A binder to this site on the bacterial citrate lyase acyl carrier protein faced a problem of mixed chemistry. Hydrophobic side chains lay among charged and polar ones on helices and loops, and covering such a surface displaces water from groups that then need new partners.

Target sequence: MEERRITKIAKAGSVESNDILIMMSPGEGSLEVEIESVVYKQFGDSIRKVILDTLAEEGIKDAKVIAKDKGALDFTIRARVKTCIKRGIENEL

Starting nanobody: EVQLVESGGGLVQPGRSLTLSCAASGSSIIHAQMGWYRQAPGKQRELVAAIVDEDTYYADSVKGRFTISRDNAKNSIYLQMNSLRPEDTALYYCARHDGPRGSKTYWGQGTQVTVSS

This is the structural model for those sequences.
């Protein structure tokens, strides 16, 4: 079973209140996740965990991810990461 | 003013179905983070299902039995509850989450679902 790859720059979500903007690009052999969040002090570890868990569930082991969070709930973070992965994978039907 | 009005609760026997509705007013639900929560006597309120855009979330206890949906034209969300069990007995609330980490959350008054064996 082939590992899924991010092959182009993609984004999902927004910088609006209670949303998260996920930007994703091809990696250099590992996962790099950078998080900016208005609630970083309290929720930064939790946000990182949700992002990493979602990437793992989708089979992504190599990507650069930038998250600009405005206080998104966990299900929103999951949703935006999944959408960003879909947009970043070369999957023209 | 954002208002959420739930309806569709009732008393049903185990194994039957109900559909809950939540009509929103005062703001469009397009792109809104919304969910259904429930609270049984003596328990904490728990998230049952949630929706943002096309993405949904379900608690493990309801996966495969409950379906959340949204109708933007009616400014409403729904919860289809199939194969109901006595453990599903609870007051069901519609919620709209605004603000960071849901710091501004709007709640409906709730609709009672009672599943009696």

Both the structures and the effects on binding were computed from modelled interfaces, and neither was measured. Each mutant was made from, and compared with, the best design so far, called the parent sequence. Mutations were always in the nanobody, which is numbered sequentially rather than by an antibody scheme.

## Mutant 1

In V52Y+D55F+P100Y+R101W, the replaced CDR3 arginine had lain against target V39, F43 and G71, hydrogen-bonded to the G71 and A72 backbone, and formed a salt bridge with D74. D55 had touched target A79, while V52 and P100 were peripheral. This variant was predicted to be far less able to bind. No reliable pose emerged, and loss of the arginine's network was one plausible cause.

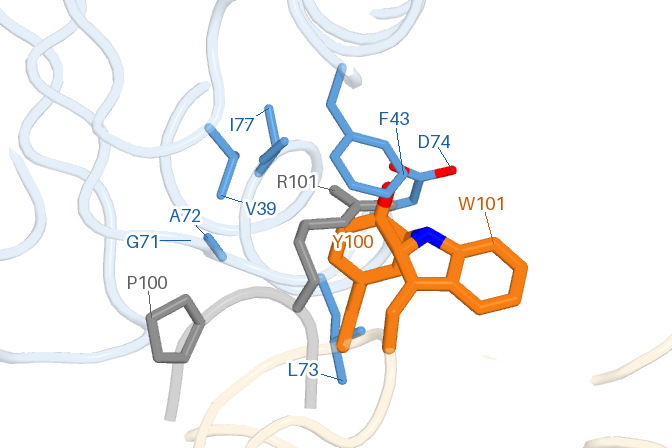
R101W and P100Y overlaid on the parent pose, with old side chains in gray, new ones in orange, and target residues including V39, F43 and D74 in blue. Each close-up shows one of several predicted models, with close polar atoms joined by dashes; the discussion ignores those that don't recur across predictions.

## Mutant 2

D53S+D98S removed a CDR2 aspartate paired with target R80 and a CDR3 aspartate that grazed target N18. Predicted affinity rose, and this became the parent sequence. S53 hydrogen-bonded to target R80, while S98 stayed marginal. Serine may have been cheaper to desolvate at either position, but the two effects were not separated.

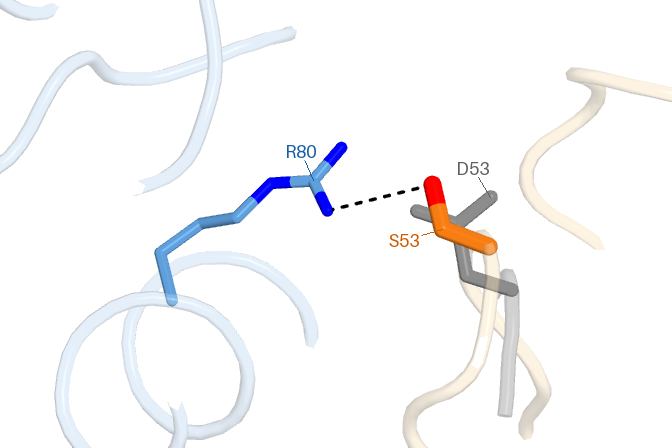
D53S beside target R80.

## Mutant 3

A32S+Y57D changed a CDR1 alanine without steady contacts and a CDR2 tyrosine resting on target F75 and R78. The resulting sequence was modelled to bind more loosely. D57 kept those contacts and added salt bridges to target R78 and K82, but binder H97 lost its backbone hydrogen bond to target N18. The new ion pairs apparently did not cover the costs in this background.

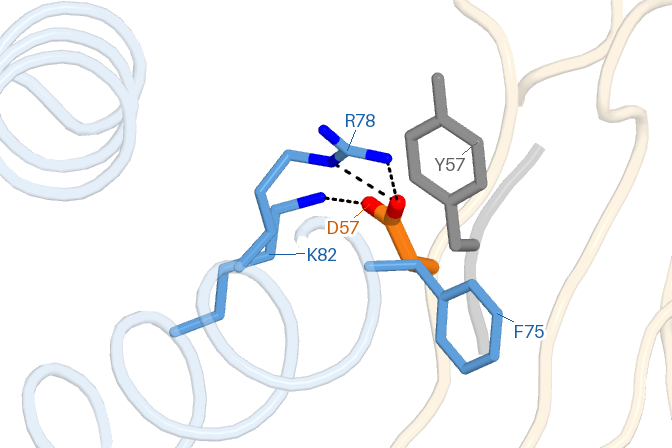
Y57D with target F75, R78 and K82.

## Mutant 4

H97M+R101Y replaced the arginine paired with target D74 and a CDR3 histidine contacting target N18, L73 and F75. Against the parent sequence, it was predicted to be a much poorer binder, with no dependable pose. Tyrosine could not have reproduced the salt bridge, although H97M may also have contributed.

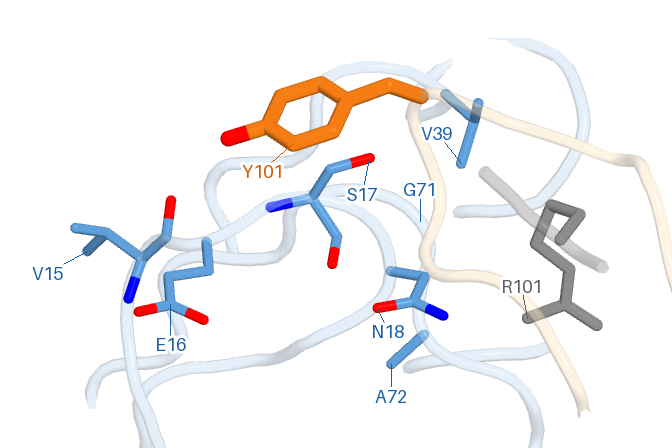
R101Y overlaid on the parent pose near target N18, V39, G71 and A72.

## Mutant 5

V52N+Y57W+R101T altered the valine on target F75 and T76, the tyrosine on target F75 and R78, and the CDR3 arginine. The variant was expected to be far less capable of binding and could not be placed with confidence. Threonine was probably too short to reach the arginine's partners, and asparagine may have suited the valine's nonpolar contact poorly.

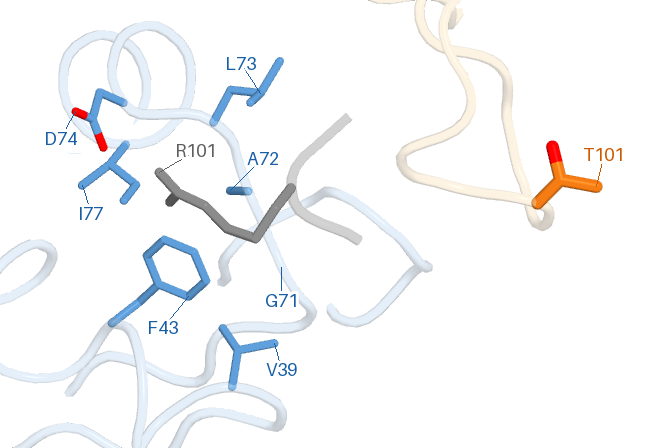
R101T overlaid on the parent pose near target V39, F43 and D74.

## Mutant 6

A50V+S53Y enlarged two CDR2 residues, the alanine against target F75 and the serine bonded to target R80. Computed affinity fell sharply. Crowding at either position was a possible reason, though no trustworthy pose was available to show it.

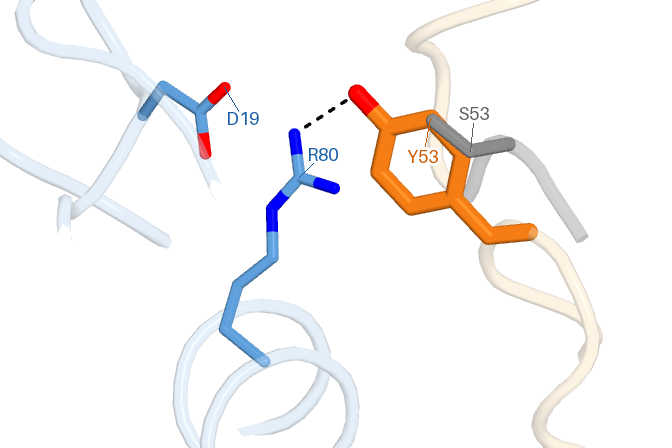
S53Y with target D19 and R80.

## Mutant 7

Before S53T+D55I+S98R, S53 had bonded to target R80, D55 had touched target A79 and hydrogen-bonded to T83, and S98 had skimmed target N18. The new sequence was predicted to bind far more loosely, and its placement was uncertain. Removing an acid and adding a base may both have been unfavorable against this arginine-bearing surface.

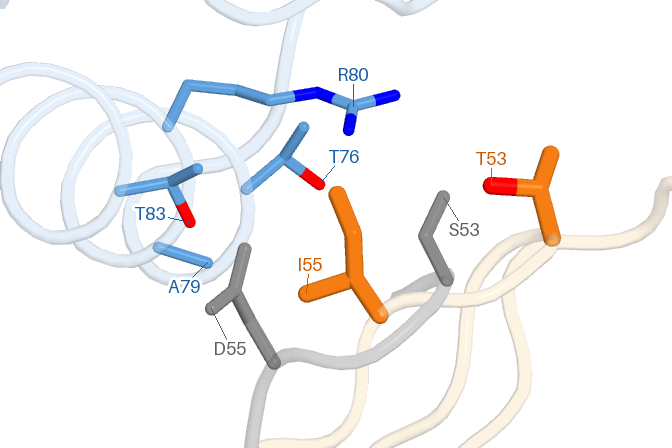
D55I and S53T with target T76, A79, R80 and T83.

## Mutant 8

A32S+Y57D+H97F+S98E combined the mutations of mutant 3 with replacement of the histidine on target N18, L73 and F75 and the serine at the edge of N18. It was predicted to be a better binder and became the parent sequence. D57 again bridged to target R78 and K82, and F97 lay on target L73 and F75 without the N18 hydrogen bond. S32 and E98 made little or no contact.

Comparison with mutant 3 credited the reversal to H97F+S98E as a pair. Phenylalanine plausibly suited the hydrophobic patch, while glutamate may have complemented the site's positive charges from a distance.

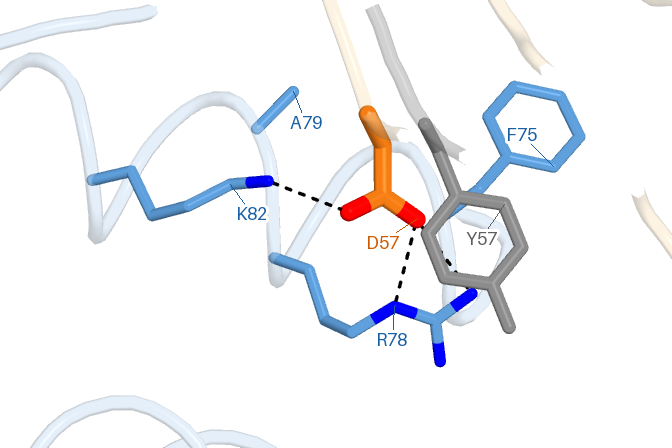
Y57D with target F75, R78, A79 and K82.

## Mutant 9

D55E+D57Y+G99L+R101I changed three salt-bridging residues: D55, now paired with target R80; D57, with target R78 and K82; and R101, with target D74. G99 had brushed target N18 and G71. The variant was computed to be much less able to bind and had no well-defined pose. Loss of the charges at binder positions 57 and 101 was a likely contributor.

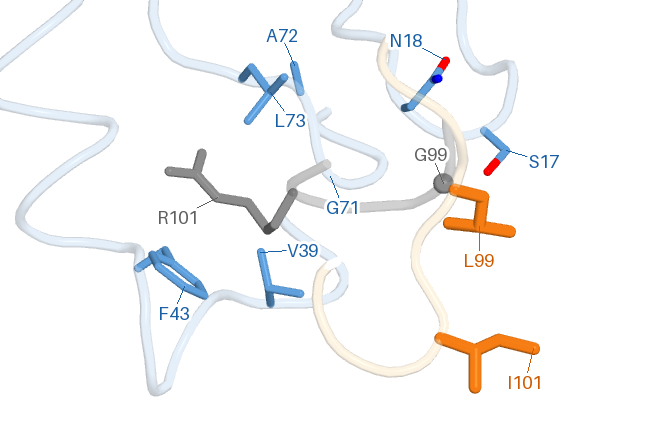
R101I and G99L overlaid on the parent pose near target N18, V39, F43 and G71.

## Mutant 10

V52E+D57E+E98H+G102D replaced the valine on target F75, T76 and R80, the aspartate bridging to target R78 and K82, and two CDR3 residues with only glancing contacts. Predicted affinity dropped steeply, and no reliable complex was obtained. Added negative charge was thus not sufficient in itself, perhaps because a carboxylate at position 52 would have been partly buried.

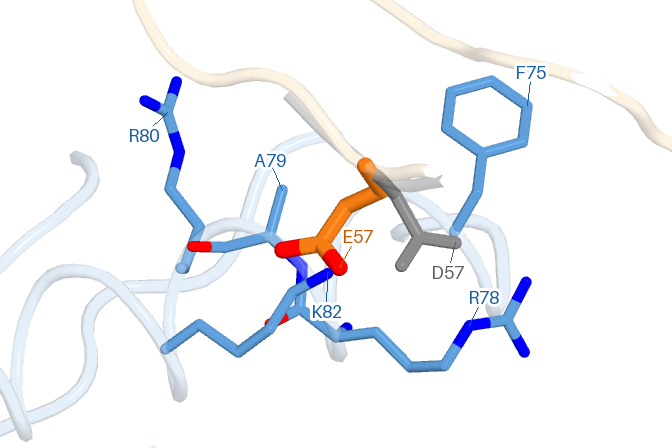
D57E overlaid on the parent pose near target F75, R78 and K82.

## Mutant 11

I30R+S53D+K104E changed the serine bonded to target R80 and two residues without steady contacts. The sequence was modelled to bind about as tightly as before and was not carried forward. D53 restored the salt bridge to target R80, while R30 and E104 stayed off the interface. The individual effects may have been small or may have cancelled.

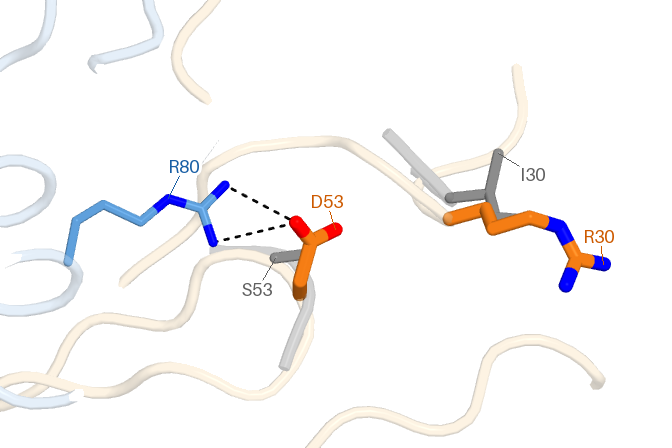
S53D and I30R, shown with target R80.

## Mutant 12

T56S+E98Q altered a CDR2 threonine lightly touching target A79 and K82 and the glutamate bordering target N18. It was predicted to be a far poorer binder than the parent sequence. S56 had no steady contact, and Q98 remained marginal. These small contact changes did not explain so large a loss.

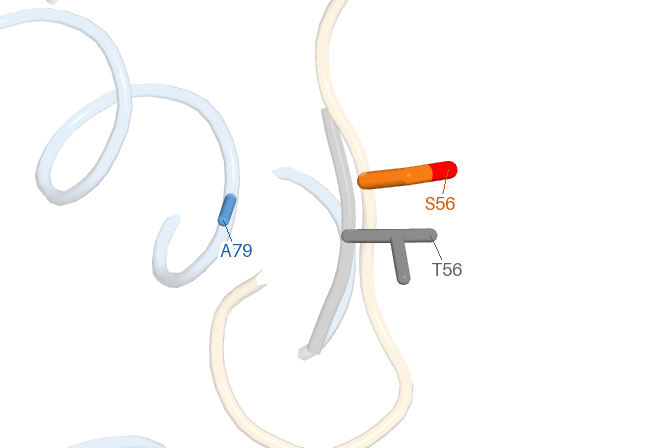
T56S with target A79.

## Mutant 13

S53D+S103A+T105A replaced the serine at target R80 and two CDR3 residues that lacked stable contacts. The variant was expected to be better able to bind and became the parent sequence. D53 paired with target R80, although it also approached the like-charged target D19. Binder Q33 exchanged its hydrogen bonds to target N18 for one to the L73 backbone and shifted its packing from T76 to L73. Binder D57 gained contact with target A79.

Because S53D had brought no net gain in mutant 11, the alanines may have helped by adjusting the loop, but no mutation was isolated.

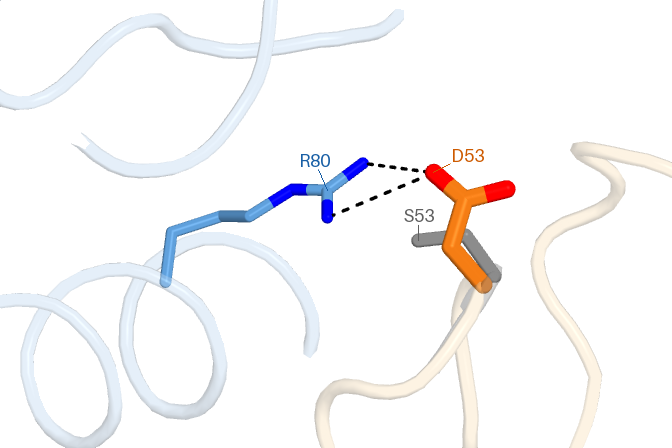
S53D beside target R80.

## Mutant 14

M34Q+G99P+R101Q changed a CDR1 methionine grazing target F75, the glycine near target N18 and G71, and the arginine at target D74. Modelled affinity was greatly lowered, and the pose was unresolved. Glutamine offered hydrogen bonds without arginine's charge or reach, and proline may have distorted CDR3.

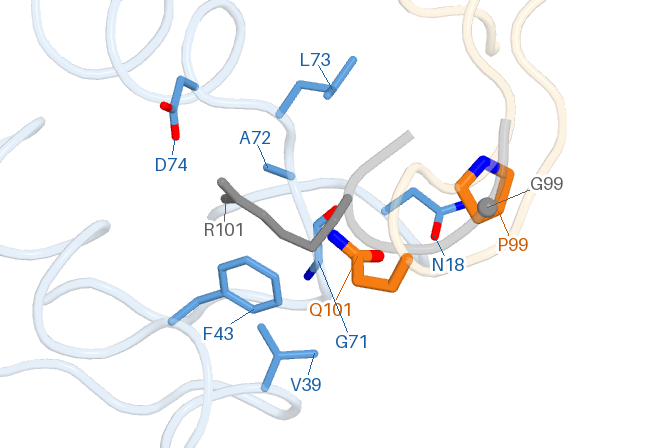
R101Q and G99P overlaid on the parent pose near target N18, F43, G71 and D74.

## Mutant 15

M34T+D55A+D57N+R101Y replaced the same methionine and the side chains bridging to target R80, R78, K82 and D74. This sequence was predicted to bind much more loosely and gave no credible pose. Neutralizing three paired charges at once probably removed much of the electrostatic fit.

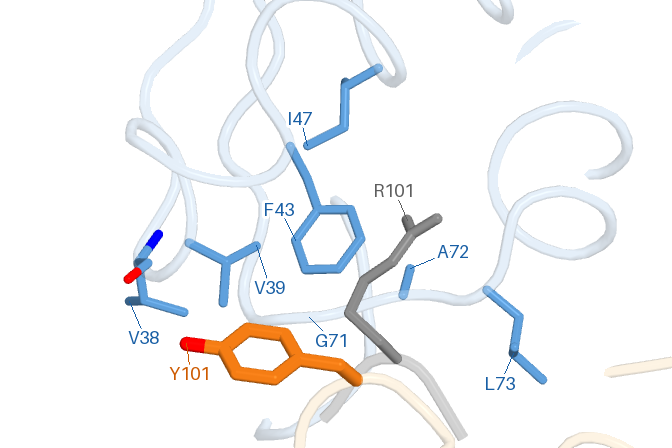
R101Y overlaid on the parent pose near target V39, F43, I47 and G71.

## Mutant 16

M34L+D57Y+P100E changed the aspartate paired with target R78 and K82, along with residues that had brushed target F75 (M34) or target N18 and G71 (P100). It was computed to be a poorer binder than the parent sequence. Y57 lay on target R78, A79 and K82 and hydrogen-bonded to target E57. E100 touched target V39 and made a backbone hydrogen bond to N18, while L34 stayed peripheral. These gains may not have repaid the two lost salt bridges.

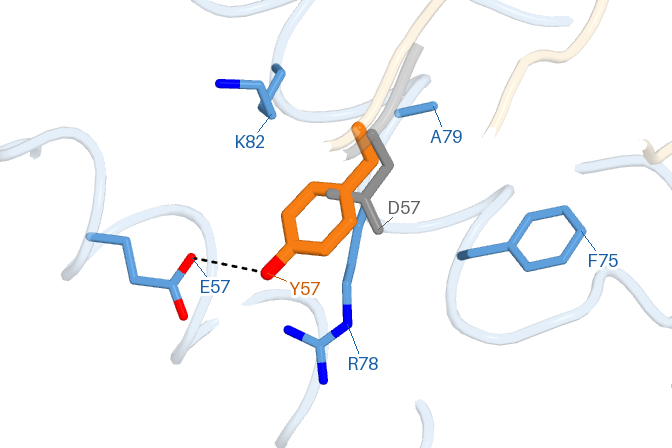
D57Y with target E57, F75, R78, A79 and K82.

## Mutant 17

Q33F+V52W+R101Y put aromatic rings in place of the glutamine bonded to target L73 and T76, the valine on target T76 and R80, and the CDR3 arginine. The variant was predicted to be far less able to bind, with no secure placement. Lost polar bonds and excess bulk were both plausible causes.

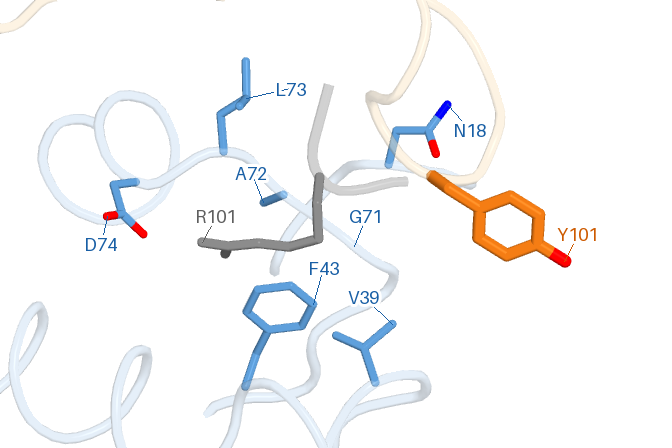
R101Y overlaid on the parent pose near target V39, F43 and D74.

## What the predictions favored

The best design was mutant 13, predicted to bind far better than the starting nanobody. It carried A32S+Y57D+H97F+D98E+S103A+T105A, position 53 having returned to aspartate.

Final sequence: EVQLVESGGGLVQPGRSLTLSCAASGSSIIHSQMGWYRQAPGKQRELVAAIVDEDTDYADSVKGRFTISRDNAKNSIYLQMNSLRPEDTALYYCARFEGPRGAKAYWGQGTQVTVSS

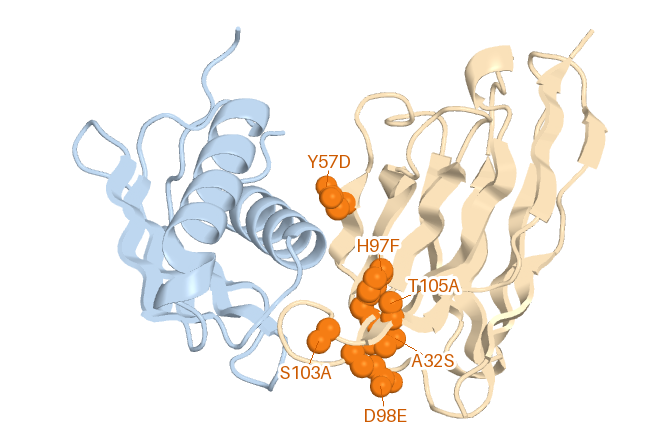
The final complex, with the target in pale blue, the binder in pale orange, and side chains differing from the start as orange spheres.

The predictions favored a hydrophobic center flanked by matched charges. Binder F97, A50 and framework L47 covered target F75, with Q33 supplying hydrogen bonds and a compact V52 alongside. Binder D53, D55 and D57 met target R78, R80 and K82, although serine also served at 53, and D57 was favored only once H97F+S98E accompanied it. Binder R101 combined packing, backbone bonds and a salt bridge to target D74.

Every mutant lacking R101 fared far worse in the predictions, though each carried other mutations too. With the same caveat, the predictions argued against added bulk at 33, 50, 52 or 53, polar residues at 52, and replacement of D55. Even conservative changes at the rim, such as T56S+E98Q, could not be assumed harmless.